Researcher: The target is a bacterial transposase: MSRLGRPSKYSDEFKRDAVELVFSTGRPINQVARELGLSHETLRNWVRAAKQQAEVGDGAEAEAADKDAELARLRKRVAELETEKEILRKAAAYFAQEMDR

The starting antibody Fv is: VH: QITLKESGPTLVKPTQTLTLTCTVSGFSLTSYMVHWIRQPPGKALEWLGVIARLGFTYYNAAFMSRLTITKDNSKNQVVLTMNNMDPVDTATYYCARNKGLHKEPKYWGQGTLVTVSS VL: DIQMTQSPSSLSASVGDRVTITCKASQDIEDDLAWYQQKPGKAPKLLIYDASTRATGVPDRFSGSGYGTDFTFTISSLQPEDIATYFCQQVYGSVHTFGQGTKLEIK

Predicted structure:
Amino acid sequence: MSRLGRPSKYSDEFKRDAVELVFSTGRPINQVARELGLSHETLRNWVRAAKQQAEVGDGAEAEAADKDAELARLRKRVAELETEKEILRKAAAYFAQEMDR
Amino acid sequence: QITLKESGPTLVKPTQTLTLTCTVSGFSLTSYMVHWIRQPPGKALEWLGVIARLGFTYYNAAFMSRLTITKDNSKNQVVLTMNNMDPVDTATYYCARNKGLHKEPKYWGQGTLVTVSS
Amino acid sequence: DIQMTQSPSSLSASVGDRVTITCKASQDIEDDLAWYQQKPGKAPKLLIYDASTRATGVPDRFSGSGYGTDFTFTISSLQPEDIATYFCQQVYGSVHTFGQGTKLEIK
Repeated sequence: MSRLGRPSKYSDEFKRDAVELVFSTGRPINQVARELGLSHETLRNWVRAAKQQAEVGDGAEAEAADKDAELARLRKRVAELETEKEILRKAAAYFAQEMDR
Repeated sequence: QITLKESGPTLVKPTQTLTLTCTVSGFSLTSYMVHWIRQPPGKALEWLGVIARLGFTYYNAAFMSRLTITKDNSKNQVVLTMNNMDPVDTATYYCARNKGLHKEPKYWGQGTLVTVSS
Repeated sequence: DIQMTQSPSSLSASVGDRVTITCKASQDIEDDLAWYQQKPGKAPKLLIYDASTRATGVPDRFSGSGYGTDFTFTISSLQPEDIATYFCQQVYGSVHTFGQGTKLEIK
């Protein structure tokens, strides 16, 4: 009974962090697995799943971006300007509140 | 557009220190690792080392005593320093970025030829 | 470091031929093996990763297989634009060694 349907003893967050540790540090999977108390196969399977998910996103985005390089550059610039505008808006609101005090 | 571009001296004298800068654009150095690879003229690719997203470095054992890789995430720069250059170190030097969560380099710079001679 | 032994070192074949190149690792590297094509004066191009998966945009005639220590790269029907040097690379650990390359020429 408990062998089937038993919840994973690892949270989705822990799995994500373990995979991130592999990629952000560049350490071999077997070393990271040992450090976290995981079997090599367990961590390897999580890494493989993450690689497949990232492969779909990166591959599709890279191919599509070649079609409208100028549109992508303009969208990126607009997003940067909107972020800068929001930072300036928050700063102005903060200073206006300080002056009224 | 993802780009990497190697820059630095193209001629170095024996015993001098080589410093090459890889300037990247189209991605963040906090999200990808960057490799340094070289190729002596007419010879095989030699993997030199890598700097991971969090700044951990790994080097080919043959070069690790004289090789340092550093980066500045805010400047979009990865720097290769190789001490005690010798004529056998004459090669085209590449920097390259991995794809997604794969370790192998996918996006390569154009390379820069460094000649080591008197 | 893990040694990668690639064979043959050079190969001459005709258009339409099936071409096979092998790499052998000095230790078990699972499927952490990539294949690259390099044309003269150009940076290498990634063709195959995880031993058998084609990178995006790579033609179907290129394929790879293997697990552990013995790996094979195949061009099913050689085309004139496939003249290049081919390299394998292991990415199993943190040090990522290349094979010595195979120079492919058309007869």

Modeller: All structures and effects on binding here are a prediction model's estimates, plausible but unmeasured.

Researcher: Numbering each chain sequentially, what happens with heavy-chain Leu101 to Tyr, Lys103 to Phe and Lys106 to Asn?

Modeller: Predicted binding is much stronger, and this mutant becomes the incumbent, the base for further changes. Tyr101 keeps leucine's contacts with target Phe23, Ala50 and Lys51, adds Val19 and Ala54, and hydrogen-bonds to Glu20. Where Lys103 only grazed a target loop, Phe103 rests against target Val22, Phe23 and Gly26. The pose shifts, and heavy-chain Met33 also meets Phe23. Position 106 makes no lasting contact, so the two rings probably help by covering this largely nonpolar patch, though neither is tested alone.

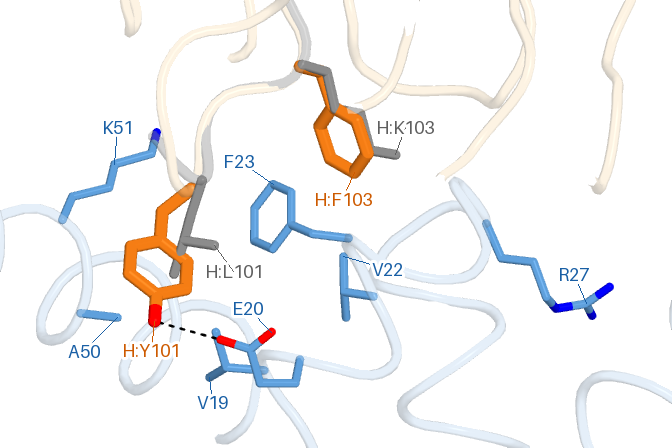
Heavy-chain Leu101 to Tyr and Lys103 to Phe near target Glu20, Val22 and Phe23, with old side chains gray, new ones orange and target residues blue. Only one of the repeated predictions is pictured each time, with dashes for its possible hydrogen bonds; the discussion ignores those that don't recur across predictions.

Researcher: What about heavy-chain Arg53 to Leu and Lys99 to His, with light-chain Gly93 to His and Ser94 to Leu?

Modeller: That comes out far behind in the prediction. In the incumbent, Arg53 and Lys99 form salt bridges with target Glu20 and Glu55, while both light-chain positions lie by target Pro28. The mutant cannot be placed reliably, so its contacts are unknown.

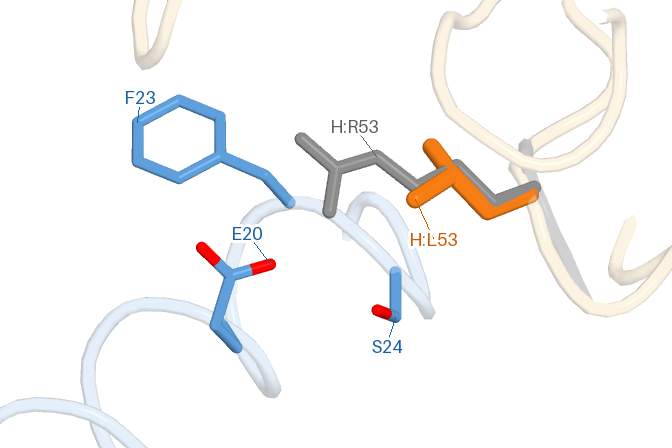
Heavy-chain Arg53 to Leu, overlaid on the earlier pose beside target Glu20, Phe23 and Ser24.

Researcher: And heavy-chain Arg53 to Ser, Tyr101 to Leu and His102 to Gly, with light-chain Val95 to Thr?

Modeller: Predicted binding is about the same. Ser53 and Leu101 give up the bonds to target Glu20, Gly102 hardly reaches target Lys51, and position 95 stays out of contact. The contacts don't explain why these losses are tolerated.

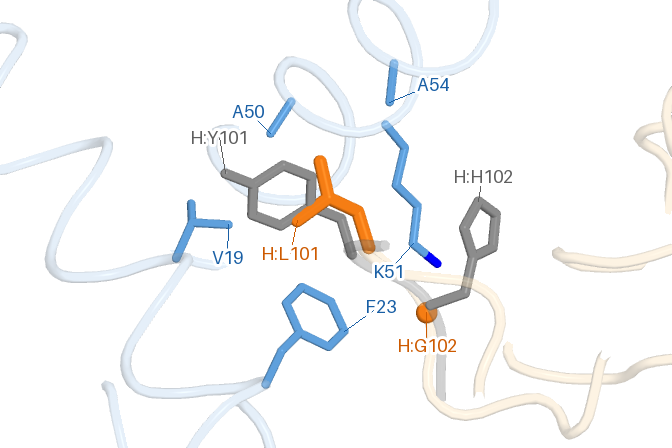
Heavy-chain Tyr101 to Leu and His102 to Gly near target Phe23, Ala50 and Lys51.

Researcher: Heavy-chain Leu54 to Thr and Tyr58 to Asp, with light-chain Ser94 to Leu?

Modeller: The modelled interaction gets weaker. Thr54 keeps the backbone hydrogen bond to target Ser24, and Leu94 still meets target Pro28. However, Asp58 loses tyrosine's hydrogen bond to the target Thr25 backbone, and heavy-chain Arg53 loses its own to Ser24. A looser hold on this helix end may be responsible.

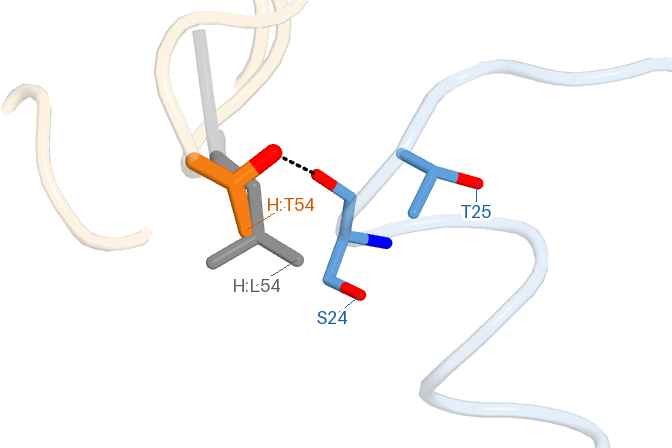
Heavy-chain Leu54 to Thr beside target Ser24 and Thr25.

Researcher: How about heavy-chain Gly55 to Tyr, with light-chain Glu30 to Ala and Asp50 to Arg?

Modeller: Predicted binding is far weaker, with no trustworthy pose. Gly55 had no stable contact, but Glu30 paired with target Arg44 and Asp50 with target Lys51. Removing one negative charge and reversing another probably suits this basic surface poorly.

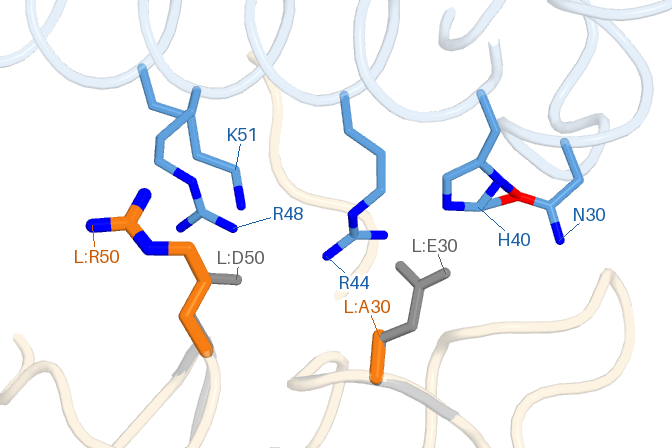
Light-chain Glu30 to Ala and Asp50 to Arg, overlaid on the earlier pose near target His40, Arg44 and Lys51.

Researcher: Heavy-chain Arg53 to Ser, Leu54 to Gly, Lys99 to Ala and Tyr101 to Leu?

Modeller: This mutant comes out behind in the prediction. The salt bridges to target Glu20 and Glu55 disappear, along with tyrosine's hydrogen bond and Leu54's packing against target Ser24. The shifted pose gains contacts with target Val56, apparently too little to compensate.

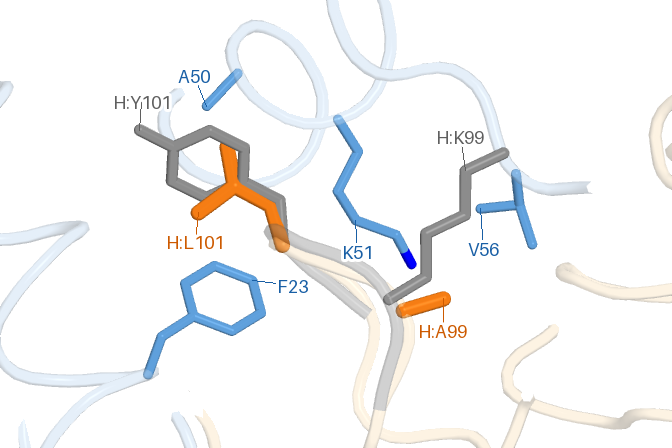
Heavy-chain Tyr101 to Leu and Lys99 to Ala near target Phe23, Ala50 and Val56.

Researcher: What does heavy-chain Ser31 to Asn do alone?

Modeller: It comes out level in the prediction. The pose moves, but neither side chain holds a contact with the target.

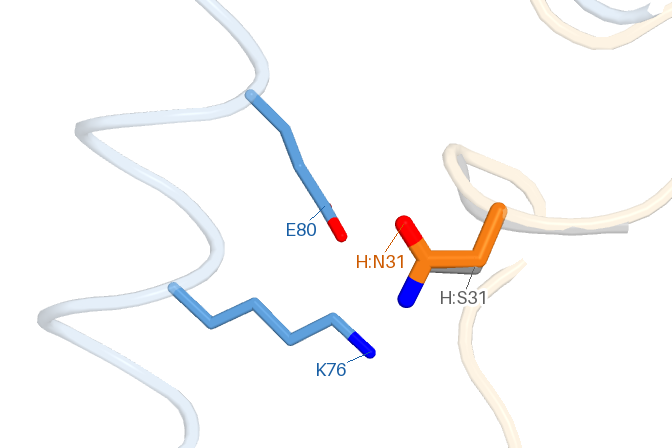
Heavy-chain Ser31 to Asn, with target Lys76 and Glu80.

Researcher: And heavy-chain Arg53 to Gln?

Modeller: Predicted binding is essentially unchanged. Glutamine loses the salt bridge to target Glu20 but keeps the backbone hydrogen bond to target Ser24. The charge seems dispensable, although new contacts elsewhere in the shifted pose may offset its loss.

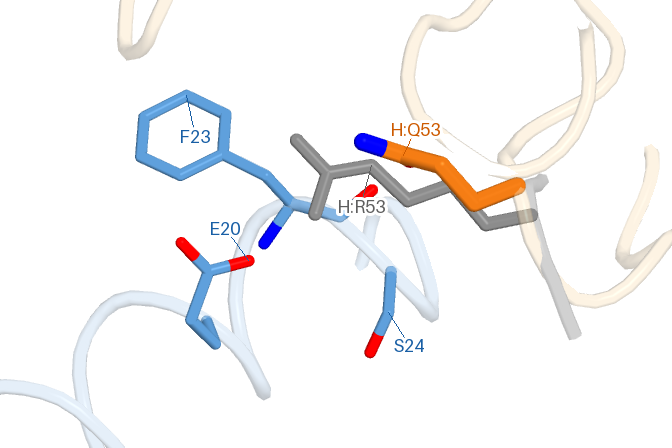
Heavy-chain Arg53 to Gln beside target Glu20, Phe23 and Ser24.

Researcher: Heavy-chain Tyr58 to Leu and Tyr59 to Ala, with light-chain Tyr49 to Arg?

Modeller: The modelled interaction weakens. Leu58 lies against target Gly26 and Arg27 but has no hydroxyl for the Thr25 backbone. Positions 59 and 49 had little or no contact, though heavy-chain Lys99 now loses its bridge to target Glu55. Either lost bond could matter.

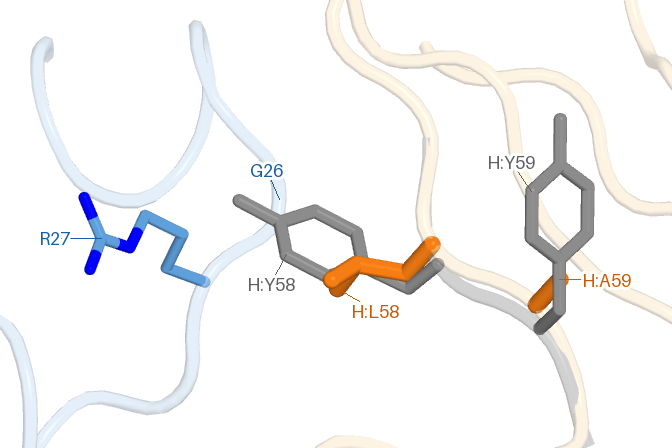
Heavy-chain Tyr58 to Leu and Tyr59 to Ala, with target Gly26 and Arg27.

Researcher: What about heavy-chain Phe56 to Gln?

Modeller: Predicted binding holds steady. Glutamine sits against target Thr25 as phenylalanine did, suggesting that this contact needs no ring.

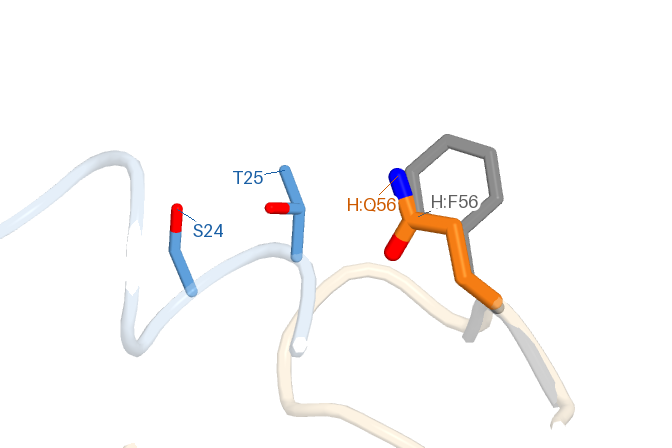
Heavy-chain Phe56 to Gln beside target Ser24 and Thr25.

Researcher: Heavy-chain Tyr101 to Lys?

Modeller: Predicted binding is weaker. Lysine makes a salt bridge with target Glu20 but loses target Val19, Lys51 and Ala54, and heavy-chain Met33 and Phe103 each shed a contact. A charge pair apparently cannot replace tyrosine's fit in this mostly nonpolar site.

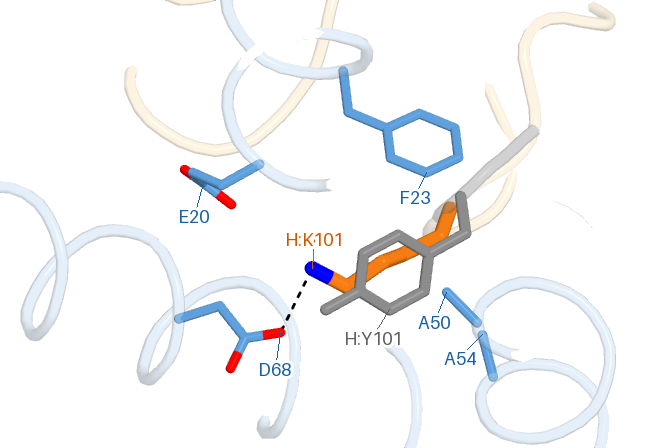
Heavy-chain Tyr101 to Lys near target Glu20, Phe23 and Ala50.

Researcher: And heavy-chain Phe56 to Tyr?

Modeller: It roughly ties with the incumbent in the prediction. The ring stays against target Thr25, and a new hydrogen bond to target Glu84 brings no evident benefit.

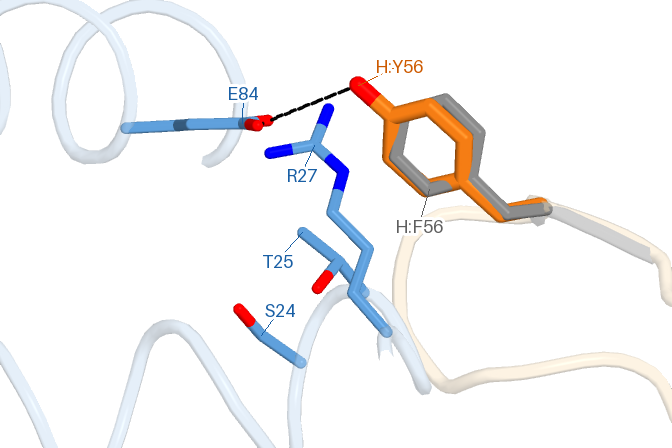
Heavy-chain Phe56 to Tyr near target Thr25 and Glu84.

Researcher: Heavy-chain Tyr101 to Phe, with light-chain Asp32 to Tyr and Gly93 to Tyr?

Modeller: The modelled interaction gets much weaker. Phe101 cannot hydrogen-bond to target Glu20, Tyr32 trades a salt bridge with target Arg44 for packing, and Tyr93 finds no stable partner. The pose shifts, also breaking bonds made by heavy-chain Tyr58 and Lys99, so no single change can be blamed.

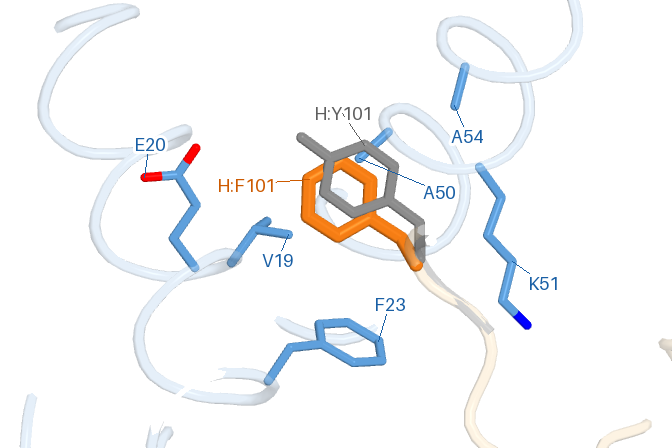
Heavy-chain Tyr101 to Phe near target Val19, Glu20 and Phe23.

Researcher: How does heavy-chain Tyr101 to Trp fare?

Modeller: It falls behind in the prediction. Tryptophan covers much the same surface but loses target Ala54 and the hydrogen bond to Glu20, and the pose moves. A large ring alone seems insufficient to reproduce tyrosine's fit.

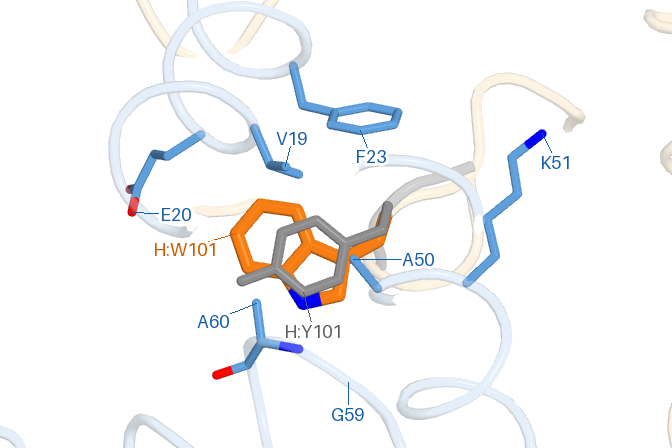
Heavy-chain Tyr101 to Trp near target Glu20, Phe23 and Lys51.

Researcher: Heavy-chain Phe56 to Tyr, Tyr101 to Phe and His102 to Glu, with light-chain Gly93 to Val?

Modeller: Predicted binding is far weaker. Tyr56 was neutral alone, and Val93, like glycine, only brushes target Pro28. Likelier causes are Phe101's missing hydrogen bond to target Glu20 and repulsion from Glu102, which still meets target Lys51 but puts a negative charge near target Glu55.

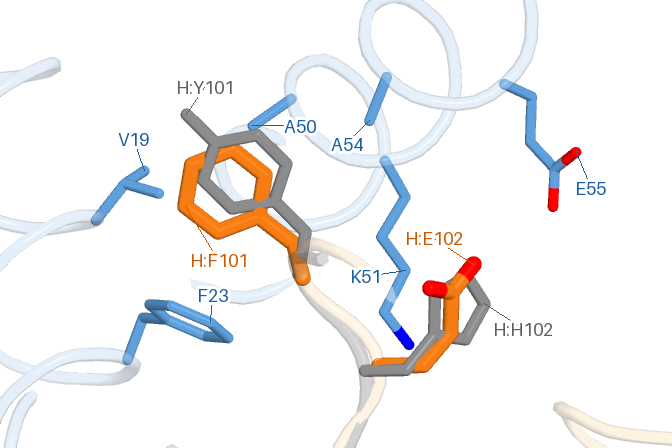
Heavy-chain Tyr101 to Phe and His102 to Glu near target Phe23, Lys51 and Glu55.

Researcher: What about heavy-chain Ser31 to Asn, Arg53 to Gln and Gly100 to Lys, with light-chain Gly93 to Ser?

Modeller: The modelled interaction gets stronger, and this mutant becomes the incumbent. Gln53 exchanges the salt bridge for another hydrogen bond to the target Ser24 backbone, while Asn31 remains out of contact. Both were neutral alone, which points to the other changes or the combination. Lys100 newly skims target Glu20 and Ala54, perhaps adding charge attraction, and Ser93 only grazes target Pro28. Such faint contacts leave the cause uncertain.

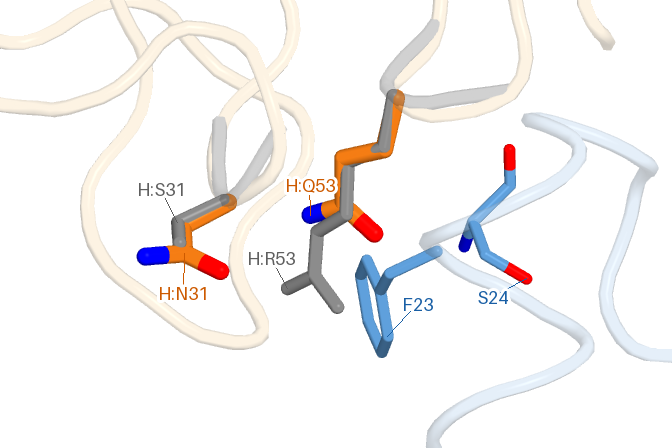
Heavy-chain Arg53 to Gln and Ser31 to Asn, with target Phe23 and Ser24.

Researcher: And heavy-chain Asn98 to Pro?

Modeller: It comes out ahead in the prediction and is kept. Neither residue has a lasting target contact, and light-chain Ser94 loses a hydrogen bond to target Gly26, so contacts don't explain the gain. Proline restricts the backbone and may steady the CDR-H3 loop that carries heavy-chain Tyr101 and Phe103.

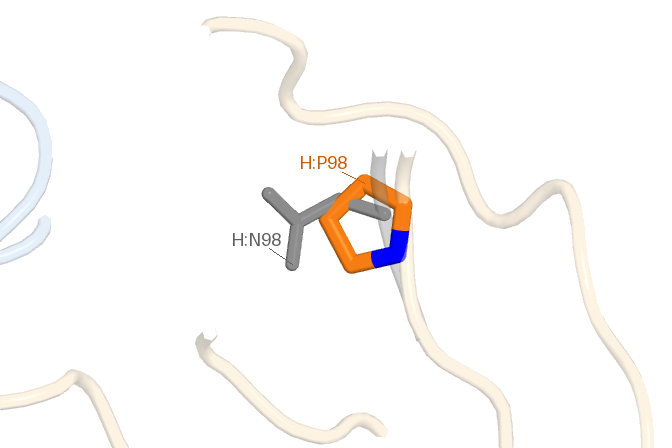
Heavy-chain Asn98 to Pro, with no target residue near enough to draw.

Researcher: Which design is best overall?

Modeller: This latest incumbent, with predicted binding far stronger than at the start. It carries heavy-chain Asn31, Gln53, Pro98, Lys100, Tyr101, Phe103 and Asn106, plus light-chain Ser93: VH: QITLKESGPTLVKPTQTLTLTCTVSGFSLTNYMVHWIRQPPGKALEWLGVIAQLGFTYYNAAFMSRLTITKDNSKNQVVLTMNNMDPVDTATYYCARPKKYHFEPNYWGQGTLVTVSS VL: DIQMTQSPSSLSASVGDRVTITCKASQDIEDDLAWYQQKPGKAPKLLIYDASTRATGVPDRFSGSGYGTDFTFTISSLQPEDIATYFCQQVYSSVHTFGQGTKLEIK

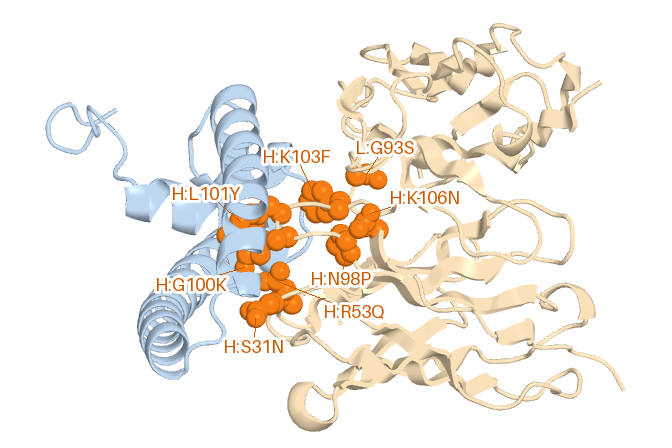
The final complex, with the target pale blue, the binder pale orange and side chains that differ from the start as orange spheres.

Researcher: So what does this target want from a binder?

Modeller: The predictions favor covering the patch around target Phe23 with heavy-chain Tyr101 and Phe103, with Pro98 earlier in their loop. At 101, tyrosine beats lysine and tryptophan, though leucine is tolerated in one combination. They also favor backbone hydrogen bonds from heavy-chain positions 53 and 54 to target Ser24, and heavy-chain Tyr58 bonding to target Thr25. Heavy-chain position 53 accepts Arg or Gln, and 56 accepts Phe, Tyr or Gln.

Around that core, they favor complementary charges: light-chain Glu30, Asp31, Asp32 and Asp50 facing target Arg44, Arg48 and Lys51, and heavy-chain Lys99 facing target Glu55. Judging from combined changes only, they argue against breaking those pairs, replacing heavy-chain Tyr58, or putting an acid at heavy-chain position 102.